Interviewer: The binder covers a largely helical surface, with neighbouring loops, on an anti-sigma factor antagonist from a Spirochaetota bacterium. It is a nanobody, numbered sequentially rather than by an antibody scheme.

The target: MFIETTKLDSILVITPHEDIIRENSEDLERAIFTNINKSTTDVILDCKHVQYINSFSLGTLVKIHQKLEENSRKLHFLNVAPSIKTLFKITRVLDYFSLIDSIDNVKNKK

The starting binder: EVQLVESGGGVVQPGGSLRLSCVASRIDVGSTIMAWYRQTPGNQRDWLATIITLGFTFYADSVKGRFTVSRDNAKNTVYLQMNSLRPEDTALYYCRDGGRDYWGQGTLVTVSS

A model of the two together, with the target as the first chain:
Amino acid sequence: MFIETTKLDSILVITPHEDIIRENSEDLERAIFTNINKSTTDVILDCKHVQYINSFSLGTLVKIHQKLEENSRKLHFLNVAPSIKTLFKITRVLDYFSLIDSIDNVKNKK
Amino acid sequence: EVQLVESGGGVVQPGGSLRLSCVASRIDVGSTIMAWYRQTPGNQRDWLATIITLGFTFYADSVKGRFTVSRDNAKNTVYLQMNSLRPEDTALYYCRDGGRDYWGQGTLVTVSS
Repeated sequence: MFIETTKLDSILVITPHEDIIRENSEDLERAIFTNINKSTTDVILDCKHVQYINSFSLGTLVKIHQKLEENSRKLHFLNVAPSIKTLFKITRVLDYFSLIDSIDNVKNKK
Repeated sequence: EVQLVESGGGVVQPGGSLRLSCVASRIDVGSTIMAWYRQTPGNQRDWLATIITLGFTFYADSVKGRFTVSRDNAKNTVYLQMNSLRPEDTALYYCRDGGRDYWGQGTLVTVSS
């Protein structure tokens, strides 16, 4: 799975270039946690290239969220496609996840 | 075709417990999103609980702490354990495959005073 990483002060931006499915969900988790350091407070998953997330990978995203929260970090979703927002709403995880419209929403809260 | 069969409903006194079962066919409950809803006459179905992959669960505030959703993948079955039942929990209870929008026929729970 091709994943771009960008660090903006305490913010880690992760940009996958594929849909998030069972076969690559562990690669995404590994990319996030290998790029976190002690100064990282927020992780942004930039979904601009993601059109589909399957039901299995939703469990992995919840796992990532919980592991980040255990260490006082937050996960945010950027550029989420309408079909994925519908999946989050139907499964009732929409209120659980932080969806943002821009990186500035995270910067301004610091 | 997908079938969901709920069972375990019945009549129980306030404060009692029931365990509902939802047996699925032609889907793998461990690989999809399963949910419980309930409905009273003249009202829309109310969401109660969801179980997703890896065993994560989510609950409506009205049942949090009293109801527990779980599954047994070997039996292809989803459960709803209902404790501390109240008269307002009287309803027809449905399981749903949220991934494919399939519903069962429901099982009736009556909590009588």

Where do they meet?

Designer: The binder's CDR2 loop lies along the target helix running through Ser55, Gly59, Val62 and Gln66. Binder Ile33, in CDR1, touches target Ser55, Leu58 and Thr91, and framework Trp47 meets target Arg92. All structures and outcomes here are computed, not measured.

Interviewer: Does Ser31→His/Thr53→Ile gain affinity?

Designer: No, predicted affinity falls. Binder Ser31 grazes target Arg22 and Ser55, while CDR2's Thr53 hydrogen-bonds to the target backbone at Ser55, Phe56 and Gly59. The variant has no reliable pose. Both side chains grow, so crowding is possible, but neither can be singled out.

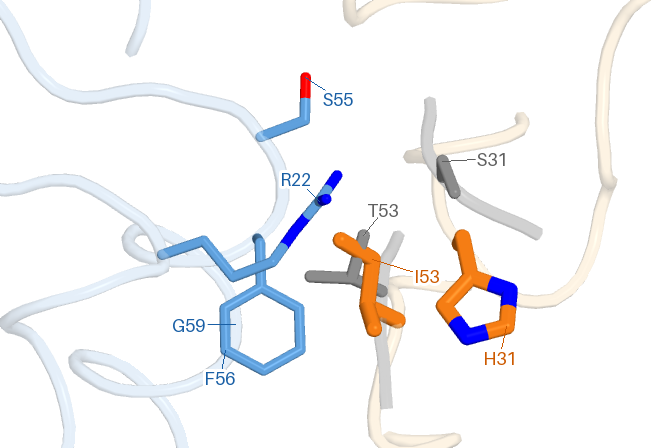
Ser31→His/Thr53→Ile near target Arg22, Ser55, Phe56 and Gly59, with old side chains gray, new ones orange and target residues blue. Each close-up shows one of several predicted models, with close polar atoms joined by dashes; a bond that most other predictions lack is treated as absent in the text.

Interviewer: What is the impact of Thr53→Pro/Gly99→Val?

Designer: Predicted binding strengthens, making this the current lead. Binder Pro53 gives up threonine's hydrogen bonds and rests against target Ser55 and Phe56. In CDR3, Val99 brushes target Ser55, Leu87 and Ile90, where glycine had no steady contact. Binder Ser31 also gains a hydrogen bond to target Arg22. Proline may stiffen its loop while valine adds nonpolar surface, but they share the credit.

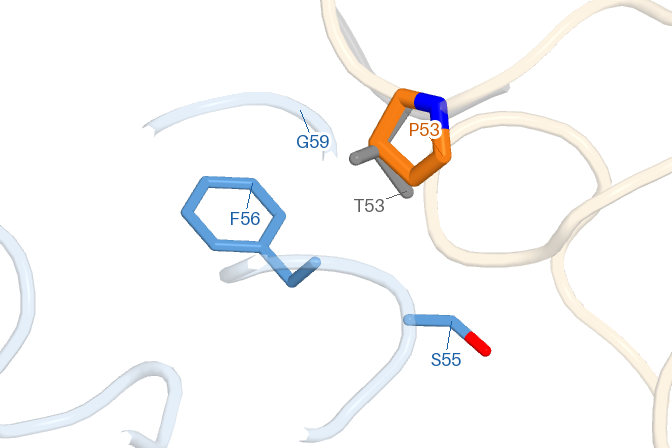
Thr53→Pro beside target Ser55, Phe56 and Gly59.

Interviewer: What is the net effect of Leu54→Gln/Gly98→Leu?

Designer: A predicted loss. Binder Leu54 lies against target Phe56, Gly59 and Lys63. Glutamine hydrogen-bonds to Thr60 and the Phe56 backbone there but leaves Lys63, and binder Ser31 loses its bond to Arg22. Binder Leu98 only skims target Ile90 and Thr91. New hydrogen bonds need not pay off, since polar groups must shed water to form them.

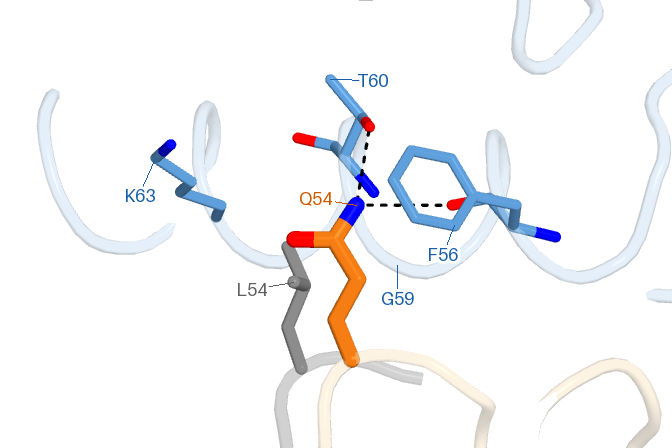
Leu54→Gln with target Phe56, Gly59, Thr60 and Lys63.

Interviewer: How does Thr50→Tyr/Phe56→Trp rank against the current lead?

Designer: Far below it in predicted binding. Binder Thr50 sits at the edge of target Thr91 and Arg92, and binder Phe56 covers target Val62, Lys63 and Gln66. With both enlarged, no dependable pose emerges, perhaps because one or both rings lack room.

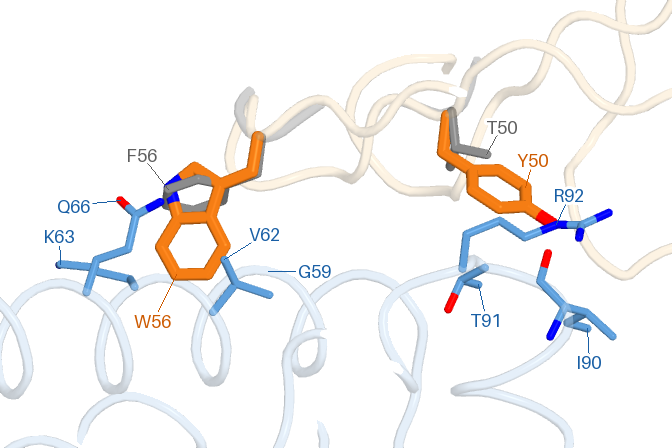
Thr50→Tyr/Phe56→Trp laid onto the earlier pose, near target Val62, Lys63, Gln66, Thr91 and Arg92.

Interviewer: Tell me plainly, does Ile33→Phe/Gly98→Leu help or harm?

Designer: It is predicted to help, and both replacements carry forward. Binder Ile33 touched target Ser55 and Thr91; phenylalanine spans Leu58, Gly59, Thr91 and Val93, a mostly nonpolar patch suited to a ring. Binder Leu98 now settles against target Thr91 and Arg92. Binder Ser31 gains a backbone hydrogen bond with target Ser55, though CDR2 sheds some contacts. Leu98 also appeared in a weaker variant, so its companions matter.

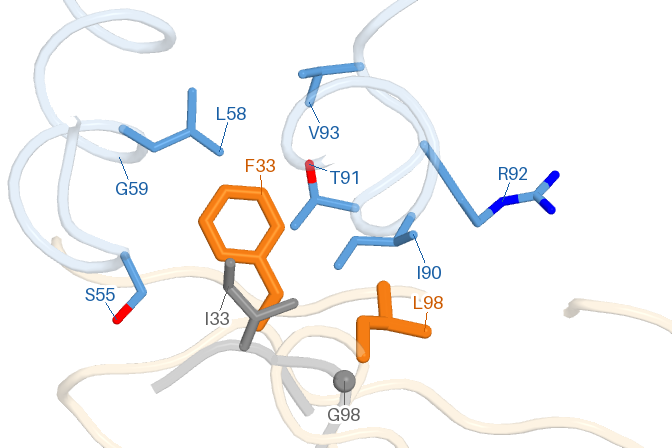
Ile33→Phe/Gly98→Leu among target Ser55, Leu58, Gly59, Thr91, Arg92 and Val93.

Interviewer: How does Pro53→Arg/Leu98→Thr change affinity?

Designer: The prediction is a steep drop. Binder Pro53 sat against target Phe56, and Leu98 against target Thr91 and Arg92. Substituting a long charged chain and a short polar one leaves no trustworthy pose. Either could be responsible.

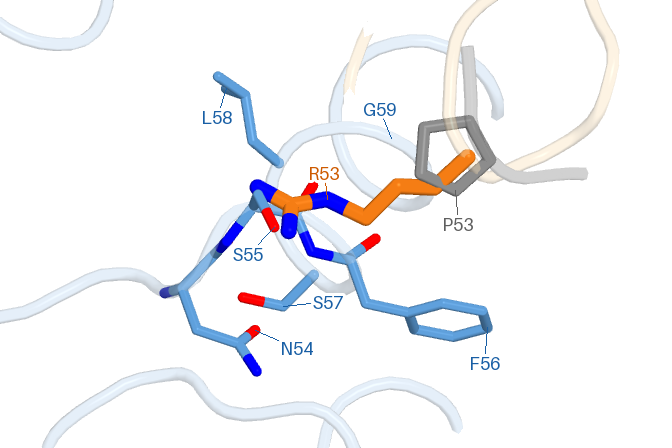
Pro53→Arg laid onto the earlier pose, beside target Asn54 through Gly59.

Interviewer: Is Phe58→Thr a gain in affinity?

Designer: No, modelled affinity declines. Binder Phe58, in CDR2, leans on target Val62, whereas threonine makes no lasting contact. It is probably too short to cover that nonpolar side chain.

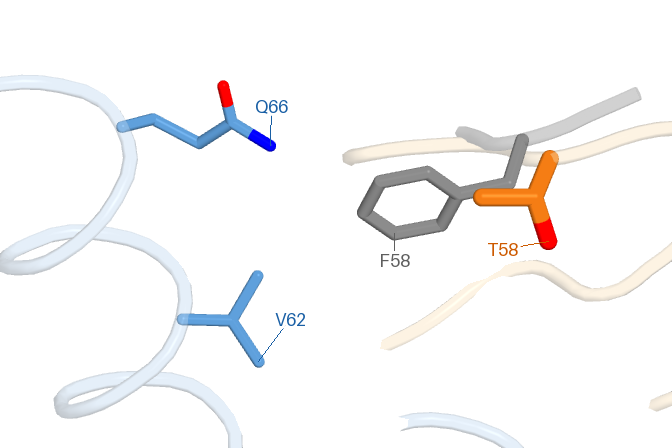
Phe58→Thr near target Val62 and Gln66.

Interviewer: What does Phe33→Tyr/Ile52→His do to binding strength?

Designer: Predicted strength falls sharply, and the pose becomes uncertain. Binder Phe33 occupied the patch around target Leu58 and Val93, with binder Ile52 against target Val62. Both replacements bring larger, more polar groups to greasy surface, which may be the trouble.

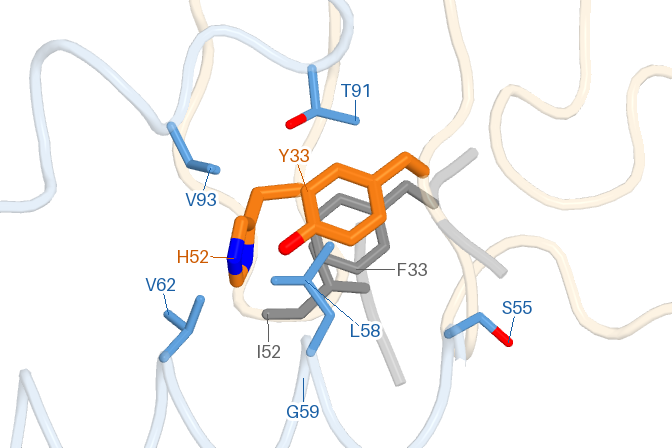
Phe33→Tyr/Ile52→His with target Leu58, Gly59, Val62, Thr91 and Val93.

Interviewer: What is the net result of Phe33→Val/Val99→Phe?

Designer: A large predicted loss. Binder Val33 keeps target Thr91 but abandons Leu58, Gly59 and Val93. Binder Phe99 adds target Asn54 to valine's Ser55 and Leu87. CDR2 regains some contacts, while binder Leu98 leaves target Arg92. A ring at 99 apparently cannot replace one at 33, and may carry its own cost.

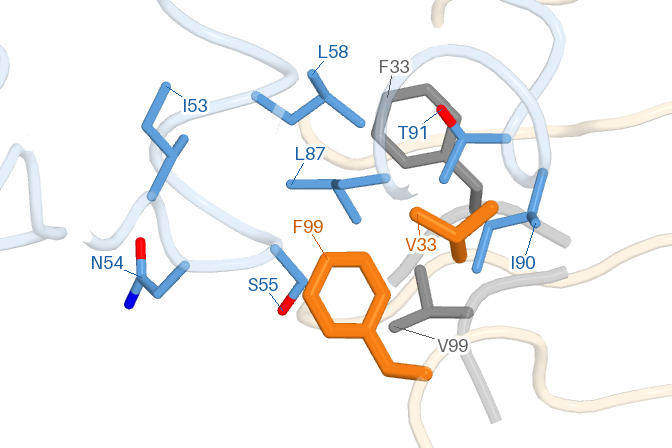
Phe33→Val/Val99→Phe near target Asn54, Ser55, Leu58, Leu87 and Thr91.

Interviewer: Where does Gly30→Arg rank?

Designer: Below the current lead, by prediction. Glycine or arginine, this CDR1 position only grazes target Phe56, so the contacts don't explain the decline.

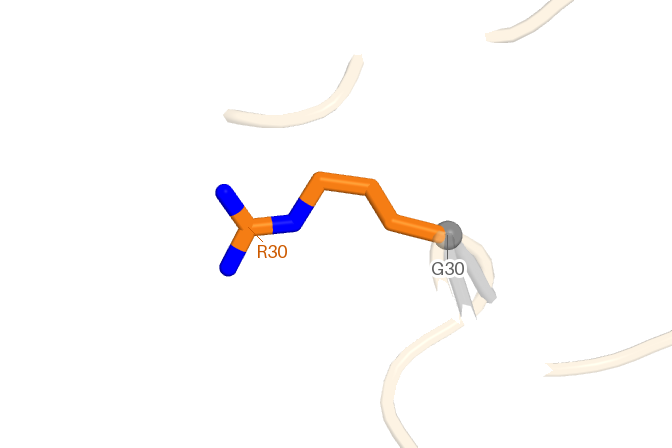
Gly30→Arg, with no target residue close enough to be drawn.

Interviewer: Does Leu98→Val help or harm?

Designer: It harms predicted binding greatly. Binder Leu98 reaches target Thr91 and Arg92; valine reaches only Thr91, and a new contact between binder Ser31 and target Phe56 doesn't compensate. This lone replacement suggests that leucine's length matters, and being nonpolar is not enough.

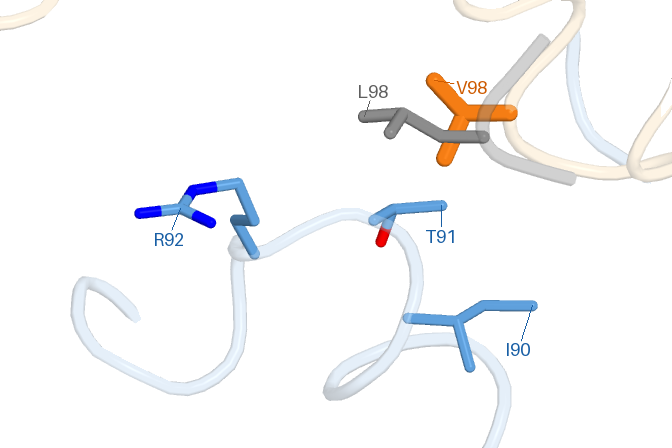
Leu98→Val beside target Ile90, Thr91 and Arg92.

Interviewer: How does Ile52→Thr affect affinity?

Designer: It is expected to raise it, and this becomes the current lead. Binder Ile52 pressed on target Val62, which threonine merely brushes. But binder Phe33 now reaches Val62, and binder Leu54 gains target Gly59 and Thr60. The smaller residue seems to let its neighbours settle closer.

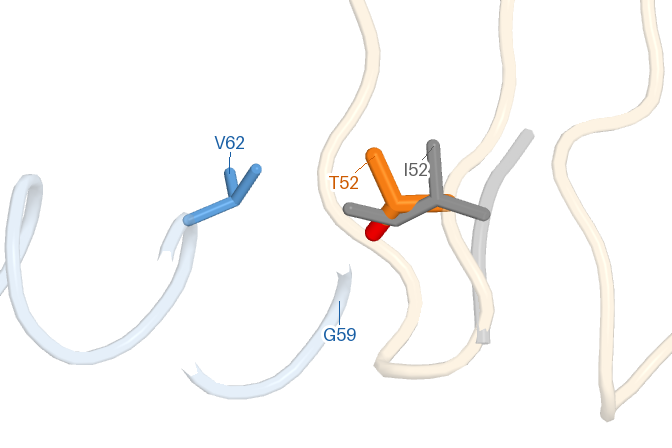
Ile52→Thr near target Gly59 and Val62.

Interviewer: Does Phe33→Asn/Pro53→Tyr improve affinity?

Designer: No, predicted affinity drops heavily. The binder leaves the patch its Phe33 and Pro53 covered and docks differently. Its Asn33 hydrogen-bonds to the backbone of target Thr34. Its Tyr53 lies on target Ile36, Asn37 and Lys38, bonding to Arg73 and the Asn37 backbone. These contacts belong to another pose and add nothing to the original interface.

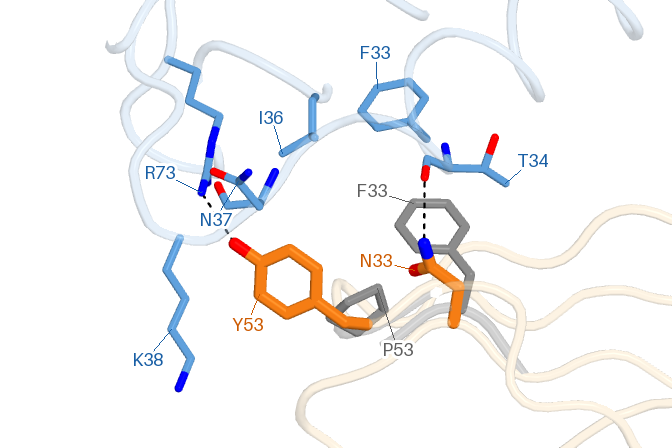
Phe33→Asn/Pro53→Tyr with the old binder laid onto the new pose, near target Thr34, Ile36, Asn37, Lys38 and Arg73.

Interviewer: What impact does Leu54→Asn/Leu98→Thr have?

Designer: Computed binding is much weaker. Binder Leu54 covered target Phe56, Gly59, Thr60 and Lys63; asparagine just skims Gly59. Binder Thr98 loses target Arg92 and only brushes Ile90 and Thr91. Polar replacements thin the packing in both places, and either may contribute.

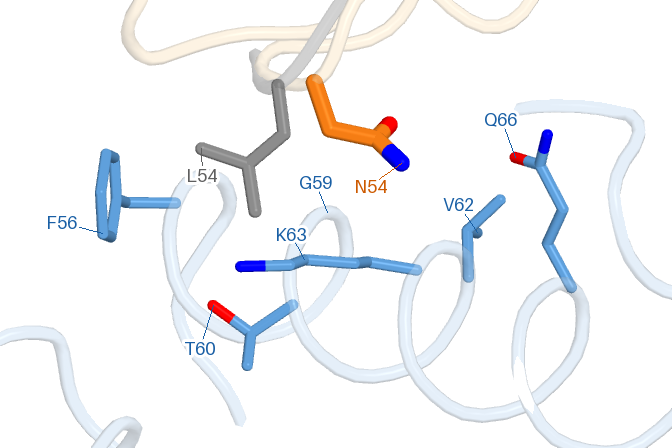
Leu54→Asn with target Phe56, Gly59, Thr60 and Lys63.

Interviewer: And the net effect of Phe33→Asn/Pro53→His?

Designer: A large predicted loss, with no credible pose. Asparagine is a poor match for the nonpolar patch under binder Phe33, and histidine may crowd target Phe56 and Gly59, where binder Pro53 sat. Their effects cannot be separated.

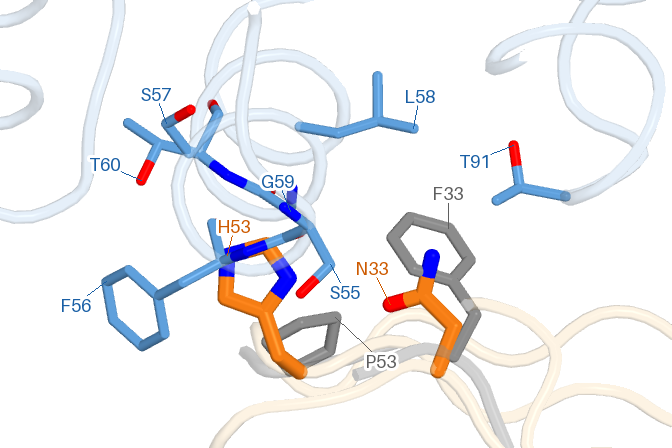
Phe33→Asn/Pro53→His laid onto the earlier pose, near target Ser55 through Thr60 and Thr91.

Interviewer: How does Pro53→Val rank against the current lead?

Designer: Far lower in predicted binding. Valine touches target Ser55 and Phe56, where proline touched Phe56 and Gly59. Binder Ser31 loses its backbone hydrogen bonds with target Ser55 and Phe56, and binder Phe33 slips off target Val62. Contacts gained by binder Trp47, Thr52 and Thr57 don't make up for it. Since valine is similar in size, proline's backbone constraint may be what counts.

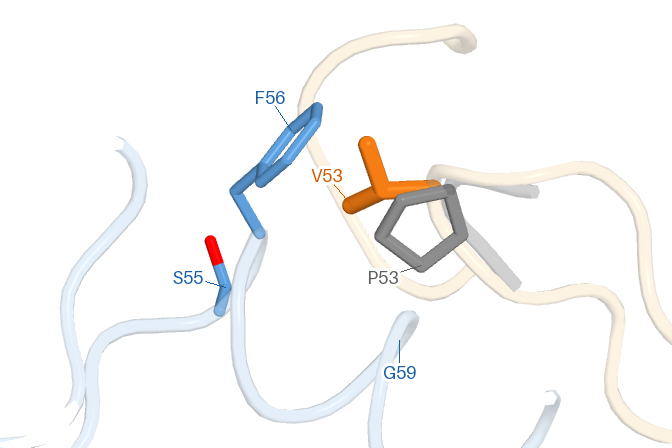
Pro53→Val beside target Ser55, Phe56 and Gly59.

Interviewer: Which design is best overall?

Designer: The one carrying Ile33→Phe/Ile52→Thr/Thr53→Pro/Gly98→Leu/Gly99→Val. Its predicted binding is far better than the start's, with a confidently modelled interface.

Its sequence: EVQLVESGGGVVQPGGSLRLSCVASRIDVGSTFMAWYRQTPGNQRDWLATITPLGFTFYADSVKGRFTVSRDNAKNTVYLQMNSLRPEDTALYYCRDLVRDYWGQGTLVTVSS

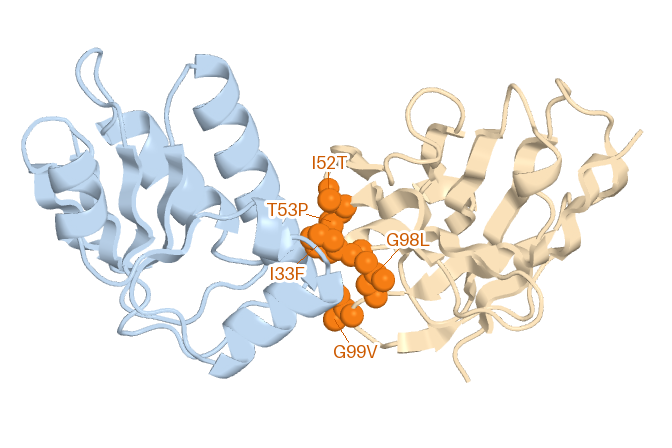
The final complex, target pale blue and binder pale orange, with side chains that differ from the start as orange spheres.

Interviewer: What does this target want from a binder?

Designer: The predictions favor closely fitted nonpolar packing. That means phenylalanine at binder 33, over target Leu58, Val62 and Val93, and leucine at binder 98, long enough for target Thr91 and Arg92. Binder Val99 meets target Ser55 and Leu87, and Trp47 also rests on Arg92.

Along the helix, they favor proline at binder 53, leucine at 54 and phenylalanines at 56 and 58, with a small threonine at 52 making room. Binder Ser31 supplies backbone hydrogen bonds with target Ser55 and Phe56.

They disfavor shortening binder 58 or 98, swapping Pro53 for valine, and arginine at 30. Variants with polar residues at binder 33 or 54, or bulkier ones at 50, 53 or 56, also fare poorly, though that evidence comes only from paired replacements.